Methylmalonyl-CoA epimerase, a bacterial enzyme (the sequence may be one domain of it), was the target; the binder was a nanobody.

Target sequence: MLNGLDHIGIAVADLEQAVPLWLKITGGKLVHREIVASQKVEVAVIEIGSLHVELLRGVSDDSPIAKFIAARGAGIHHIALRSTAAQEELDRLKQTGVRLIDETVRTGAEDSRVGFIHPKSVEGVLLEVVEPGHK

Starting nanobody sequence: QVQLQESGGGSVQAGGSLRLSCVASGSIDDDTFLDWYRQAPGKQRELVAGILKSDITIYGDFVKGRFTISRDNAKNTVYLQMDSLKPEDTAVYYCAANDKWILREEYTYWGHGTQVTVSS

Predicted starting complex, target first:
Amino acid sequence: MLNGLDHIGIAVADLEQAVPLWLKITGGKLVHREIVASQKVEVAVIEIGSLHVELLRGVSDDSPIAKFIAARGAGIHHIALRSTAAQEELDRLKQTGVRLIDETVRTGAEDSRVGFIHPKSVEGVLLEVVEPGHK
Amino acid sequence: QVQLQESGGGSVQAGGSLRLSCVASGSIDDDTFLDWYRQAPGKQRELVAGILKSDITIYGDFVKGRFTISRDNAKNTVYLQMDSLKPEDTAVYYCAANDKWILREEYTYWGHGTQVTVSS
């Protein structure tokens, strides 16, 4: 069961510029920063009340985030929806004919279990299913 | 499913030019980058250039205007024009296809590669 918003992912060119700007504008706080090597992404998590925003920088020219920015500019990359059982949710979605990017959960930030739904099934929106990791 | 076949590699002297071609078979949509990568012996594979069906392009930093990517949508073919070649451009050049939304590099389709050798 999908049961809420986990975070919004924002593609940015430079975290050293974007993090201070977002903190200044939102009054939020930087609560986590991590390199996710499997995705070639550096992520900074900003907490704004109950909202988590993940600022995403591509660590190399061939990073999917760098390519996203080249094609569409910086901005909203994905919406992540929370689940307590991400693999079961992906299995259910596969049976409905939804086009999945990931049929099997992968490790995401903070040891989460994640999988993406292709935007072509969802009116051009990249959706992520996230099972939070243990903290 | 995408299949990719490169051609046009070979040997040239420094300062020369080559034009690589890659024919894609299968479904190529608006979300798919067609890329050129290269890998020199003992080095990691690196992005040379990429292009979308809409003609949006990207280039690796080292290209510095010497290489130009283009495509012919009617022939489902992407080209890499390489000018002012240097010995350090010697590598196997690979065509690749990847979706701009996918964060996972293992979902990239790869061609077999074509050798480019630039002698001094």

All structures and binding changes described here were computed with a structure prediction model; nothing was measured in the lab. Residues are numbered sequentially along each chain as shown, not by an antibody scheme.

### F33Q/D99N/W101Y

This mutant changed one CDR1 residue and two in CDR3. In the starting design, F33 lay against the target's K67 and A71, D99 hydrogen-bonded to the target's H118, and W101 covered the target's F68, R72, P119 and L126.

The short version for F33Q/D99N/W101Y: likely far worse binding. The model could not place this mutant reliably, so its new contacts can't be read. Glutamine is polar where phenylalanine was greasy, and tyrosine is smaller than tryptophan, so lost hydrophobic surface may have contributed. The three mutations came together, and none can be blamed alone. The starting design remained the parent sequence.

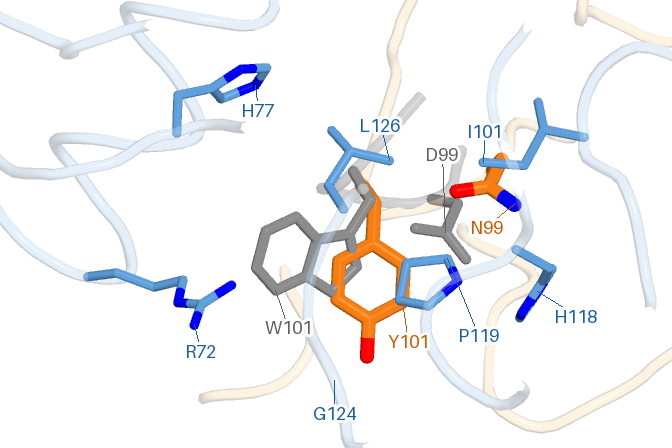
W101Y and D99N in close-up, with old side chains in gray, new ones in orange and the target's R72, H77, I101, H118, P119, G124 and L126 in blue. Only one of the repeated predictions is pictured each time, with dashes for its possible hydrogen bonds; the text follows the consensus of the predictions, so the two can differ.

### F33W/K53G/D99E

F33 (CDR1) touched the target's K67 and A71, and D99 (CDR3) hydrogen-bonded to the target's H118. K53, in CDR2, had no steady contact with the target.

Note on F33W/K53G/D99E: predicted binding goes up. W33 stayed against the target's K67 but no longer met A71, and G53 touched nothing, like the lysine before it. E99 kept the hydrogen bond to H118 and added a salt bridge with the target's R99. Nearby, Y37 gained a hydrogen bond to the target's D62, while N98 lost its bond to K67 and W101 let go of F68 and L126. The new charge pair is one plausible contributor, but the mutations were not tested separately. All three were carried forward into the new parent sequence.

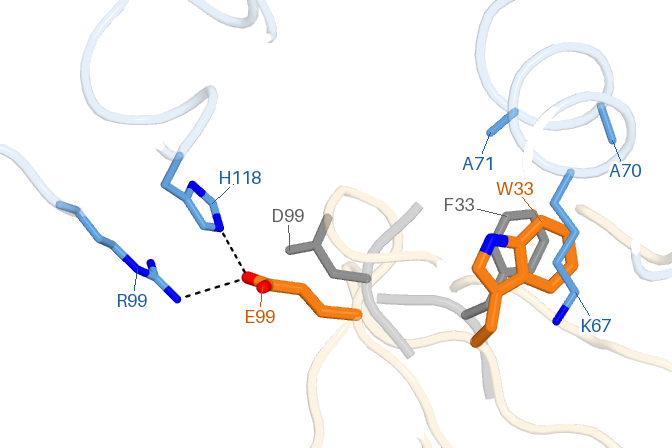
F33W and D99E in close-up, with the target's K67, A70, A71, R99 and H118.

### I56T/I58E/Y59P

All three mutations fell in CDR2. In the parent sequence, I56 rested on the target's A70 and A71, I58 lay along the target's K67, and Y59 only grazed the target's D61.

Computed for I56T/I58E/Y59P: far weaker binding to the target. No dependable pose came out, so whether E58 could pair with the target's lysine is unknown. Replacing two greasy isoleucines with polar or charged residues probably cost hydrophobic contact, though the proline may have mattered too. The parent sequence was unchanged.

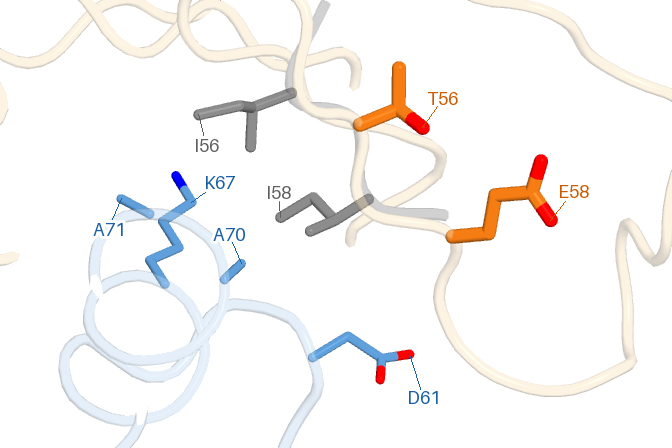
I58E and I56T, with the variant laid onto the earlier design's pose, near the target's D61, K67, A70 and A71.

### K100I

This was a single mutation in CDR3. K100 had no steady contact in the parent sequence.

Predicted binding by the K100I variant surpassed that of the running best. I100 settled against the target's A71 and R72. Elsewhere, D31 formed a salt bridge with the target's R72, W33 reached A70 and L52 reached A71. In exchange, Y37 lost its hydrogen bond to the target's D62, the backbone of the binder's D61 lost one to the target's D61, and W101 came away from H118. Isoleucine probably suited this spot because it is greasy, like the neighboring alanine, and carries no positive charge to repel the arginine. K100I joined the parent sequence.

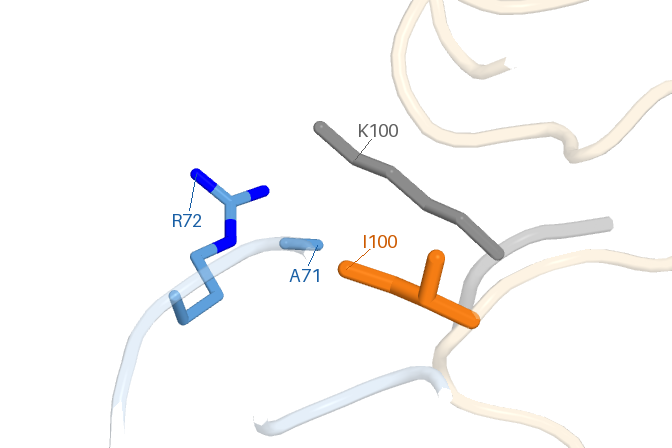
K100I in close-up, with the target's A71 and R72.

### W33F/I58E/L103Y

Here one residue changed in each CDR. W33 lay on the target's K67 and A70, I58 on K67, and L103, in CDR3, on the target's Q39, P64, H77 and F116.

Next to the running best, the W33F/I58E/L103Y variant is predicted to bind the target far worse. The nanobody also docked differently. F33 now met the target's R99 and H118, E58 formed a salt bridge with R99, and Y103 lay on H118, P119 and K120. Because the whole pose moved, these contacts can't be compared one for one with the old ones. Tyrosine's larger, polar-tipped side chain may have suited leucine's old place poorly. The parent sequence stood.

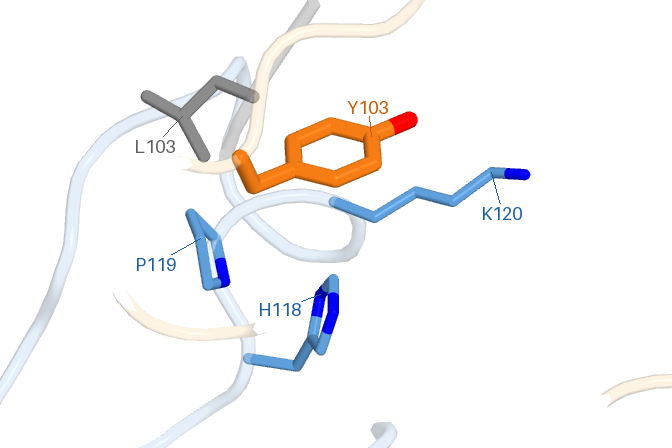
L103Y, with the old binder laid onto the new pose, near the target's H118, P119 and K120.

### D31G/Y59F/E106I

D31 (CDR1) held a salt bridge with the target's R72, and E106 (CDR3) held one with the target's R106. Y59 (CDR2) made only slight contact with the target's D61.

The short version for D31G/Y59F/E106I: likely far worse binding. The model gave no pose worth reading. Two acidic residues facing arginines had been replaced by uncharged ones, so lost charge pairing is a reasonable inference, though it can't be assigned to either position alone. None of these mutations was kept.

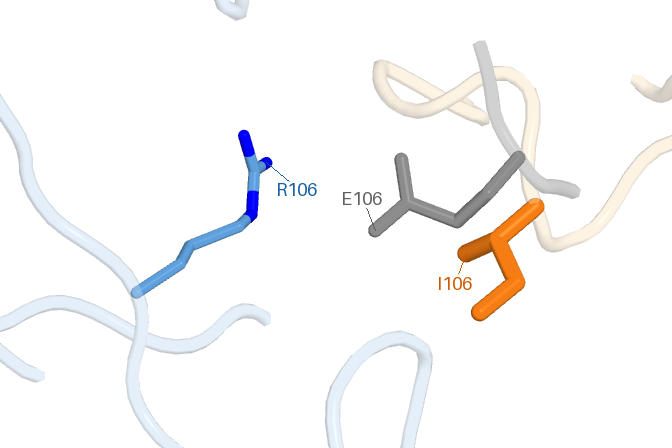
E106I in close-up, with the target's R106.

### I56Y/Y59L/L103M

The parent's I56 touched the target's A70 and A71 lightly, Y59 brushed D61, and L103 lay on Q39, P64, H77 and F116.

Note on I56Y/Y59L/L103M: predicted binding goes down. Y56 lay on the target's A71, and L59 had no steady contact. M103 met V41, P64, I65 and H77, giving up Q39 and F116. I100 moved from R72 to F68, and L52 left A71. Much of the surface was still covered, and the contacts don't clearly explain the loss. The parent sequence stayed as it was.

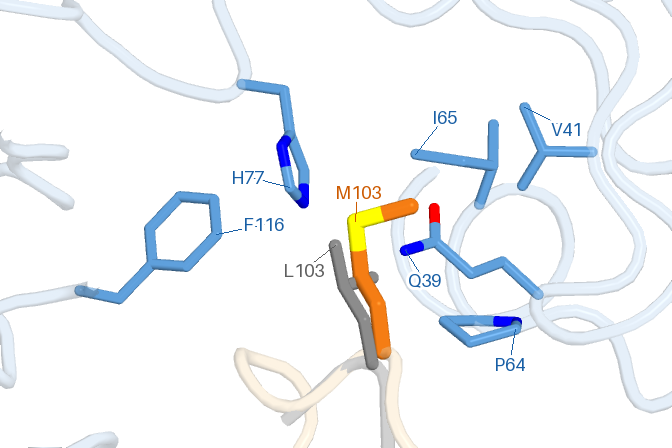
L103M in close-up, with the target's Q39, V41, P64, I65, H77 and F116.

### D31T/W33F/L103Y

D31 paired with the target's R72, W33 covered K67 and A70, and L103 touched Q39, P64, H77 and F116.

Computed for D31T/W33F/L103Y: far weaker binding to the target. T31 lay against the target's K120 without a charge to offer, F33 kept only K67, and Y103 kept only P64. Y107 lost its hydrogen bonds to the target's D102 and R106. W101 gained a backbone hydrogen bond to H77, and I102 reached F116. The missing charge pair and the thinner contact at position 103 may both have hurt. The mutations were dropped.

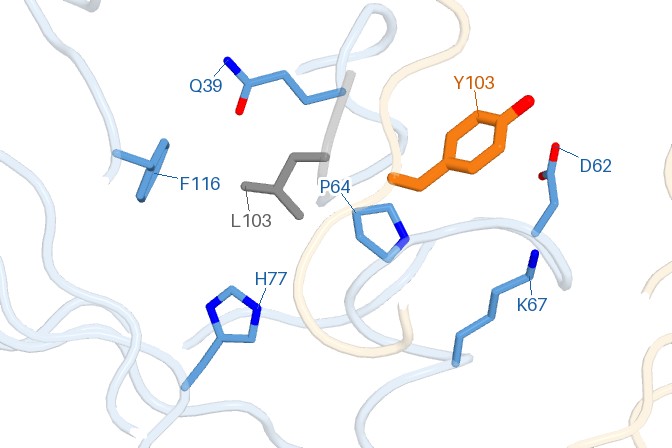
L103Y in close-up, with the target's Q39, D62, P64, K67, H77 and F116.

### I58T/W101Y/E106D

I58 (CDR2) lay on the target's K67, W101 (CDR3) on F68, R72, P119 and L126, and E106 (CDR3) paired with R106.

Predicted binding by the I58T/W101Y/E106D variant trailed that of the running best by a wide margin. T58 had no steady contact. Y101 kept F68, P119 and L126 but lost R72. D106 still formed the salt bridge with the target's R106, though Y107 lost its hydrogen bond to that arginine. I100 gained F68. Since the charge pair at 106 survived, the smaller, more polar residues at 58 and 101 are likelier contributors, but this remains unproven. The parent sequence was retained.

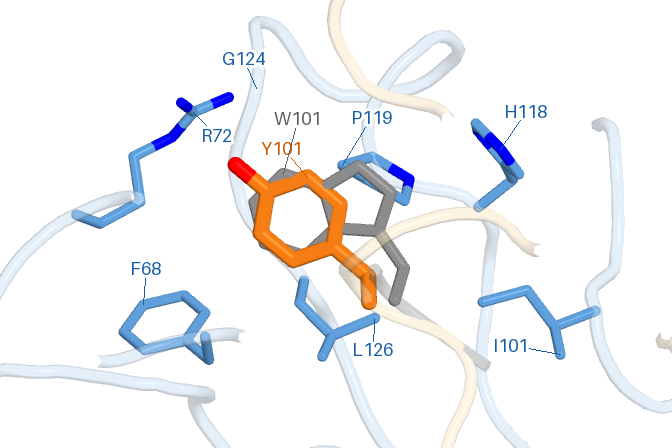
W101Y in close-up, with the target's F68, R72, I101, H118, P119, G124 and L126.

### E99D/R104D/E105L

All three mutations were in CDR3. E99 held a salt bridge with the target's R99 and a hydrogen bond to H118. R104 paired with the target's D102 but sat close to R106, another positive charge. E105 made slight contact with K40.

Next to the running best, the E99D/R104D/E105L variant is predicted to bind the target far better. D99 kept the hydrogen bond to H118 but lost the salt bridge. D104 gave up D102 and formed a salt bridge with R106. L105 lay on K40 and P64, and its backbone hydrogen-bonded to the backbone of the target's S38. I100 also reached F68, while W33 lost A70, L52 lost A71 and L103 lost P64. Turning a like-charge neighbor into an opposite-charge pair at 104 probably helped, though L105 changed at the same time. All three mutations entered the parent sequence, returning position 99 to aspartate.

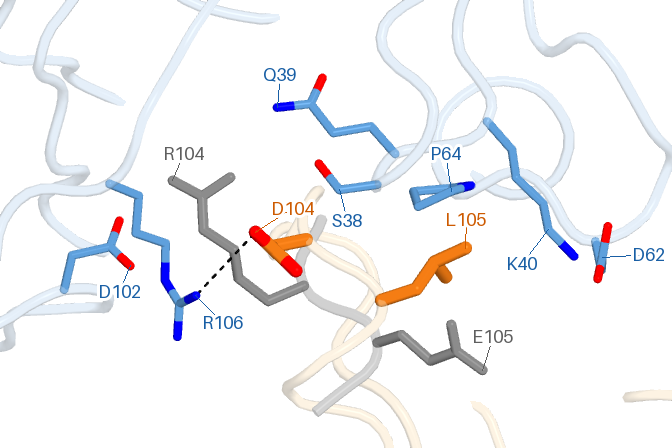
R104D and E105L in close-up, with the target's S38, Q39, K40, D62, P64, D102 and R106.

### L103Y

This mutation was now tried alone. In the updated parent sequence, L103 lay on the target's Q39, I65 and H77.

The short version for L103Y: likely far worse binding. Y103 kept I65 and H77 but lost Q39. The salt bridge from E106 and the hydrogen bond from Y107, both to the target's R106, disappeared as well. Tyrosine's extra bulk and polar tip probably suited this spot less than leucine did. L103 was kept.

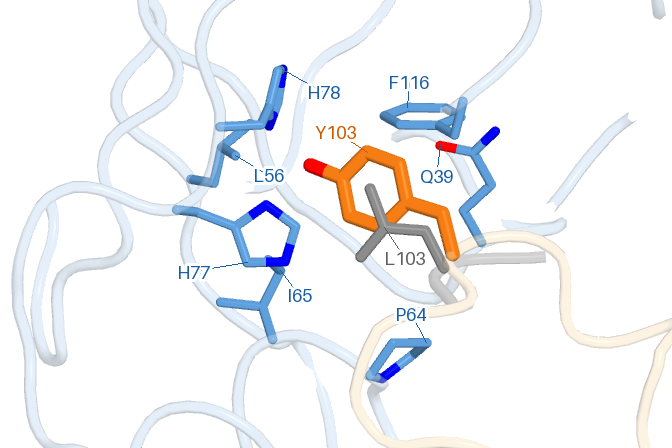
L103Y in close-up, with the target's Q39, L56, P64, I65, H77, H78 and F116.

### L103K/D104P/E106A

L103 touched the target's Q39, I65 and H77, while D104 and E106 both formed salt bridges with the target's R106.

Note on L103K/D104P/E106A: predicted binding goes down, by a large margin. K103 only skimmed Q39, P64 and R106, and neither P104 nor A106 had steady contact. I102 lost I101, and L105 lost K40 and P64. W33 regained A70 and L52 regained A71. Removing both acids that faced R106, while adding a positive charge nearby, likely weakened the attraction there. The parent sequence was unaltered.

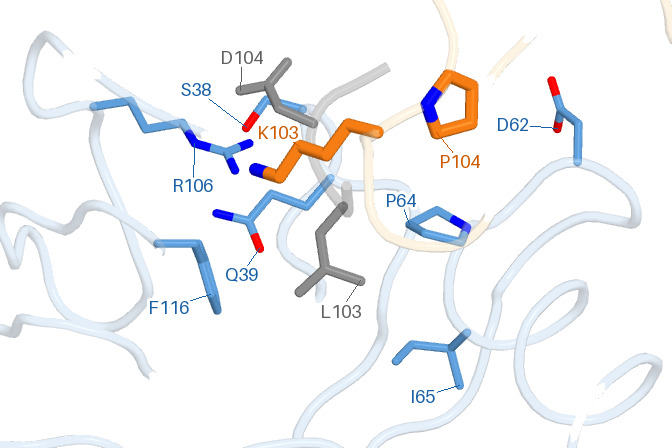
L103K and D104P in close-up, with the target's S38, Q39, D62, P64, I65, R106 and F116.

### W33T/D104Q/Y107W

W33 lay on the target's K67, and D104 paired with R106. Y107 hydrogen-bonded to the backbone of I101 and to D102 and R106.

Computed for W33T/D104Q/Y107W: far weaker binding to the target. T33 still touched K67. Q104 and W107 stayed against R106, but the salt bridge and all of Y107's hydrogen bonds were gone. N98 also lost its bond to K67, while Y37 regained one to D62. Uncharged glutamine can't form a salt bridge, and tryptophan lacks tyrosine's hydroxyl, so lost polar pairing is a likely cause. These mutations were not carried forward.

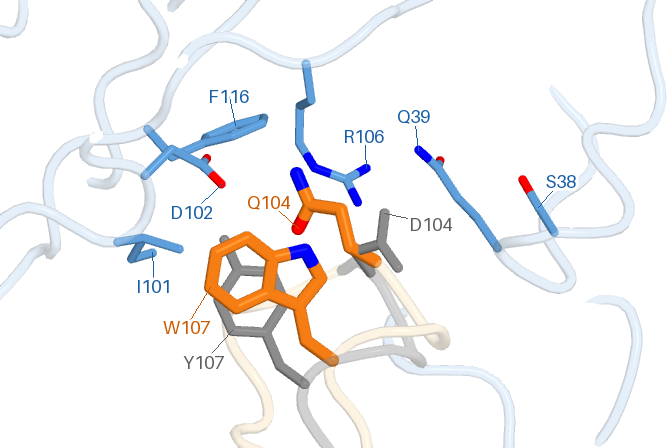
Y107W and D104Q in close-up, with the target's S38, Q39, I101, D102, R106 and F116.

### W33F/D104R/L105D

W33 lay on the target's K67, D104 paired with R106, and L105 covered K40 and P64 while its backbone bonded to that of S38.

Predicted binding by the W33F/D104R/L105D variant trailed that of the running best. F33 kept K67. R104 gained a hydrogen bond to the target's S38 but sat near the like-charged R106, and D105 merely grazed S38 and K40. The renewed repulsion at 104 may have contributed, alongside the lost greasy contact at 105. The parent sequence held.

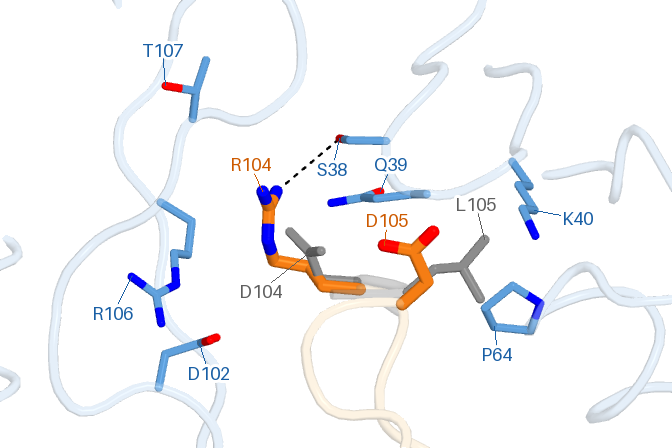
D104R and L105D in close-up, with the target's S38, Q39, K40, P64, D102, R106 and T107.

### W33I/L103N/Y107D

W33 touched the target's K67, L103 lay on Q39, I65 and H77, and Y107 hydrogen-bonded to the backbone of I101 and to D102 and R106.

Next to the running best, the W33I/L103N/Y107D variant is predicted to bind the target far worse. No trustworthy pose was found. Asparagine is polar where leucine was greasy, which may have hurt, but the three mutations can't be separated. All were set aside.

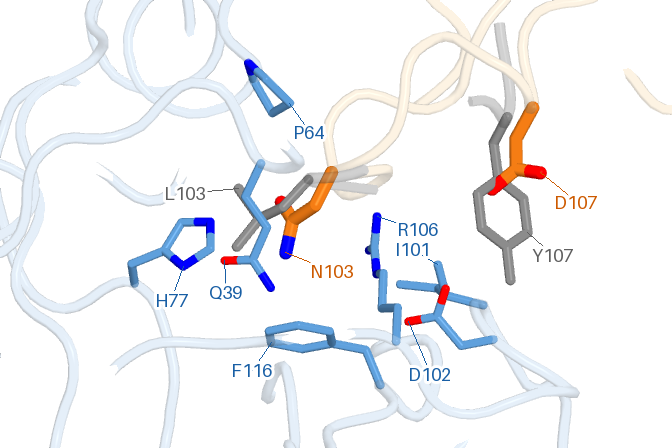
L103N and Y107D in close-up, with the target's Q39, P64, H77, I101, D102, R106 and F116.

### W101D/L103F/L105G

W101 covered the target's F68, R72, H118, P119 and L126. L103 lay on Q39, I65 and H77, and L105 on K40 and P64.

The short version for W101D/L103F/L105G: likely far worse binding. D101 formed a salt bridge with R72 and kept P119 and L126, but lost F68 and H118. F103 spread over Q39, V41, P64, I65, H77, H78 and F116, while G105 had no steady contact. The new charge pair and the wider reach of F103 evidently did not make up for the side chains removed at 101 and 105. The parent sequence remained in place.

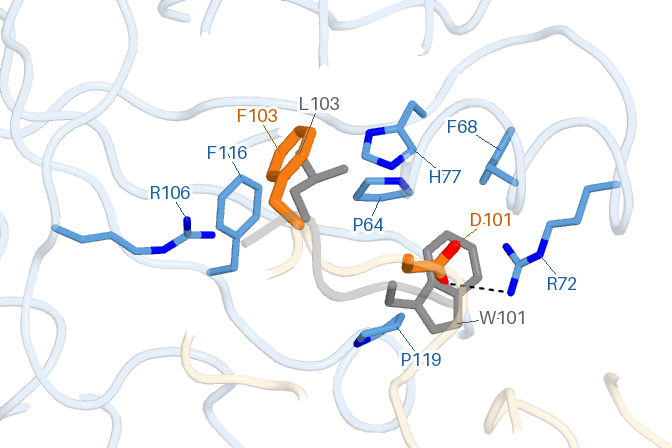
L103F and W101D in close-up, with the target's P64, F68, R72, H77, R106, F116 and P119.

### L103F

The phenylalanine was then tested by itself, against an L103 that touched the target's Q39, I65 and H77.

Note on L103F: predicted binding goes down. F103 kept all three contacts and added H78 and F116, so the contacts don't explain the loss. Phenylalanine's larger size may have carried a cost that they don't show. Leucine stayed.

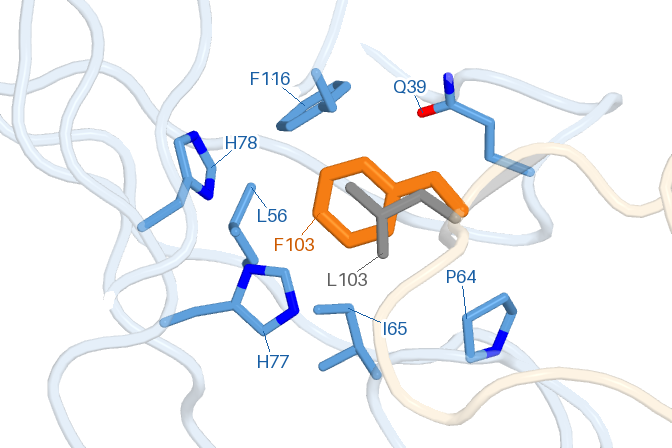
L103F in close-up, with the target's Q39, L56, P64, I65, H77, H78 and F116.

### The best design

The best design overall was the E99D/R104D/E105L mutant. Relative to the starting nanobody it carries F33W, K53G, K100I, R104D and E105L, with D99 as it was at the outset. It is predicted to bind far better than the start.

Best nanobody sequence: QVQLQESGGGSVQAGGSLRLSCVASGSIDDDTWLDWYRQAPGKQRELVAGILGSDITIYGDFVKGRFTISRDNAKNTVYLQMDSLKPEDTAVYYCAANDIWILDLEYTYWGHGTQVTVSS

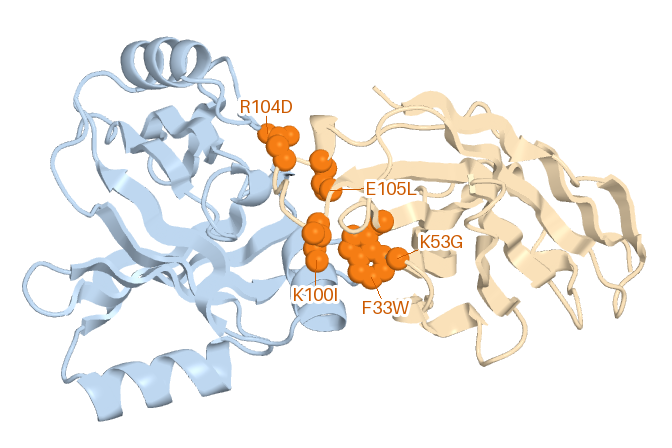
The whole final complex, with the target in pale blue, the binder in pale orange and the side chains that differ from the start as orange spheres.

### What this target wants from a binder

The predictions favor a CDR3 that mixes greasy and acidic side chains. Position 103 has the clearest evidence: leucine, against the target's Q39, I65 and H77, outperformed tyrosine and phenylalanine in single tests. Methionine, lysine and asparagine also lost, but in combinations. More contacts there did not mean better predicted binding.

At position 100, isoleucine beat lysine on its own, favoring a greasy, uncharged residue beside the target's F68, A71 and R72. Tryptophan at 101 covers a broad patch, and every mutant that replaced it fared far worse, always with other changes present.

The target's R106 favors acids. D104 and E106 both pair with it, and arginine, glutamine or proline at 104 appeared only in losing combinations once aspartate was in place. Y107 adds hydrogen bonds nearby, and L105 seems better greasy than acidic or absent, though neither was isolated.

Position 99 is less settled. Aspartate and glutamate each arrived in an improving combination, and both bonded to the target's H118. An acid at 31, facing the target's R72 or K120, also looks worth keeping.

In CDR2, isoleucines at 56 and 58 are the safer choice, and in CDR1, tryptophan at 33; their replacements lost, but never alone. What the predictions advise against is positive charge near R106, polar or bulkier residues at 103, and giving up the broad aromatic surface at 101.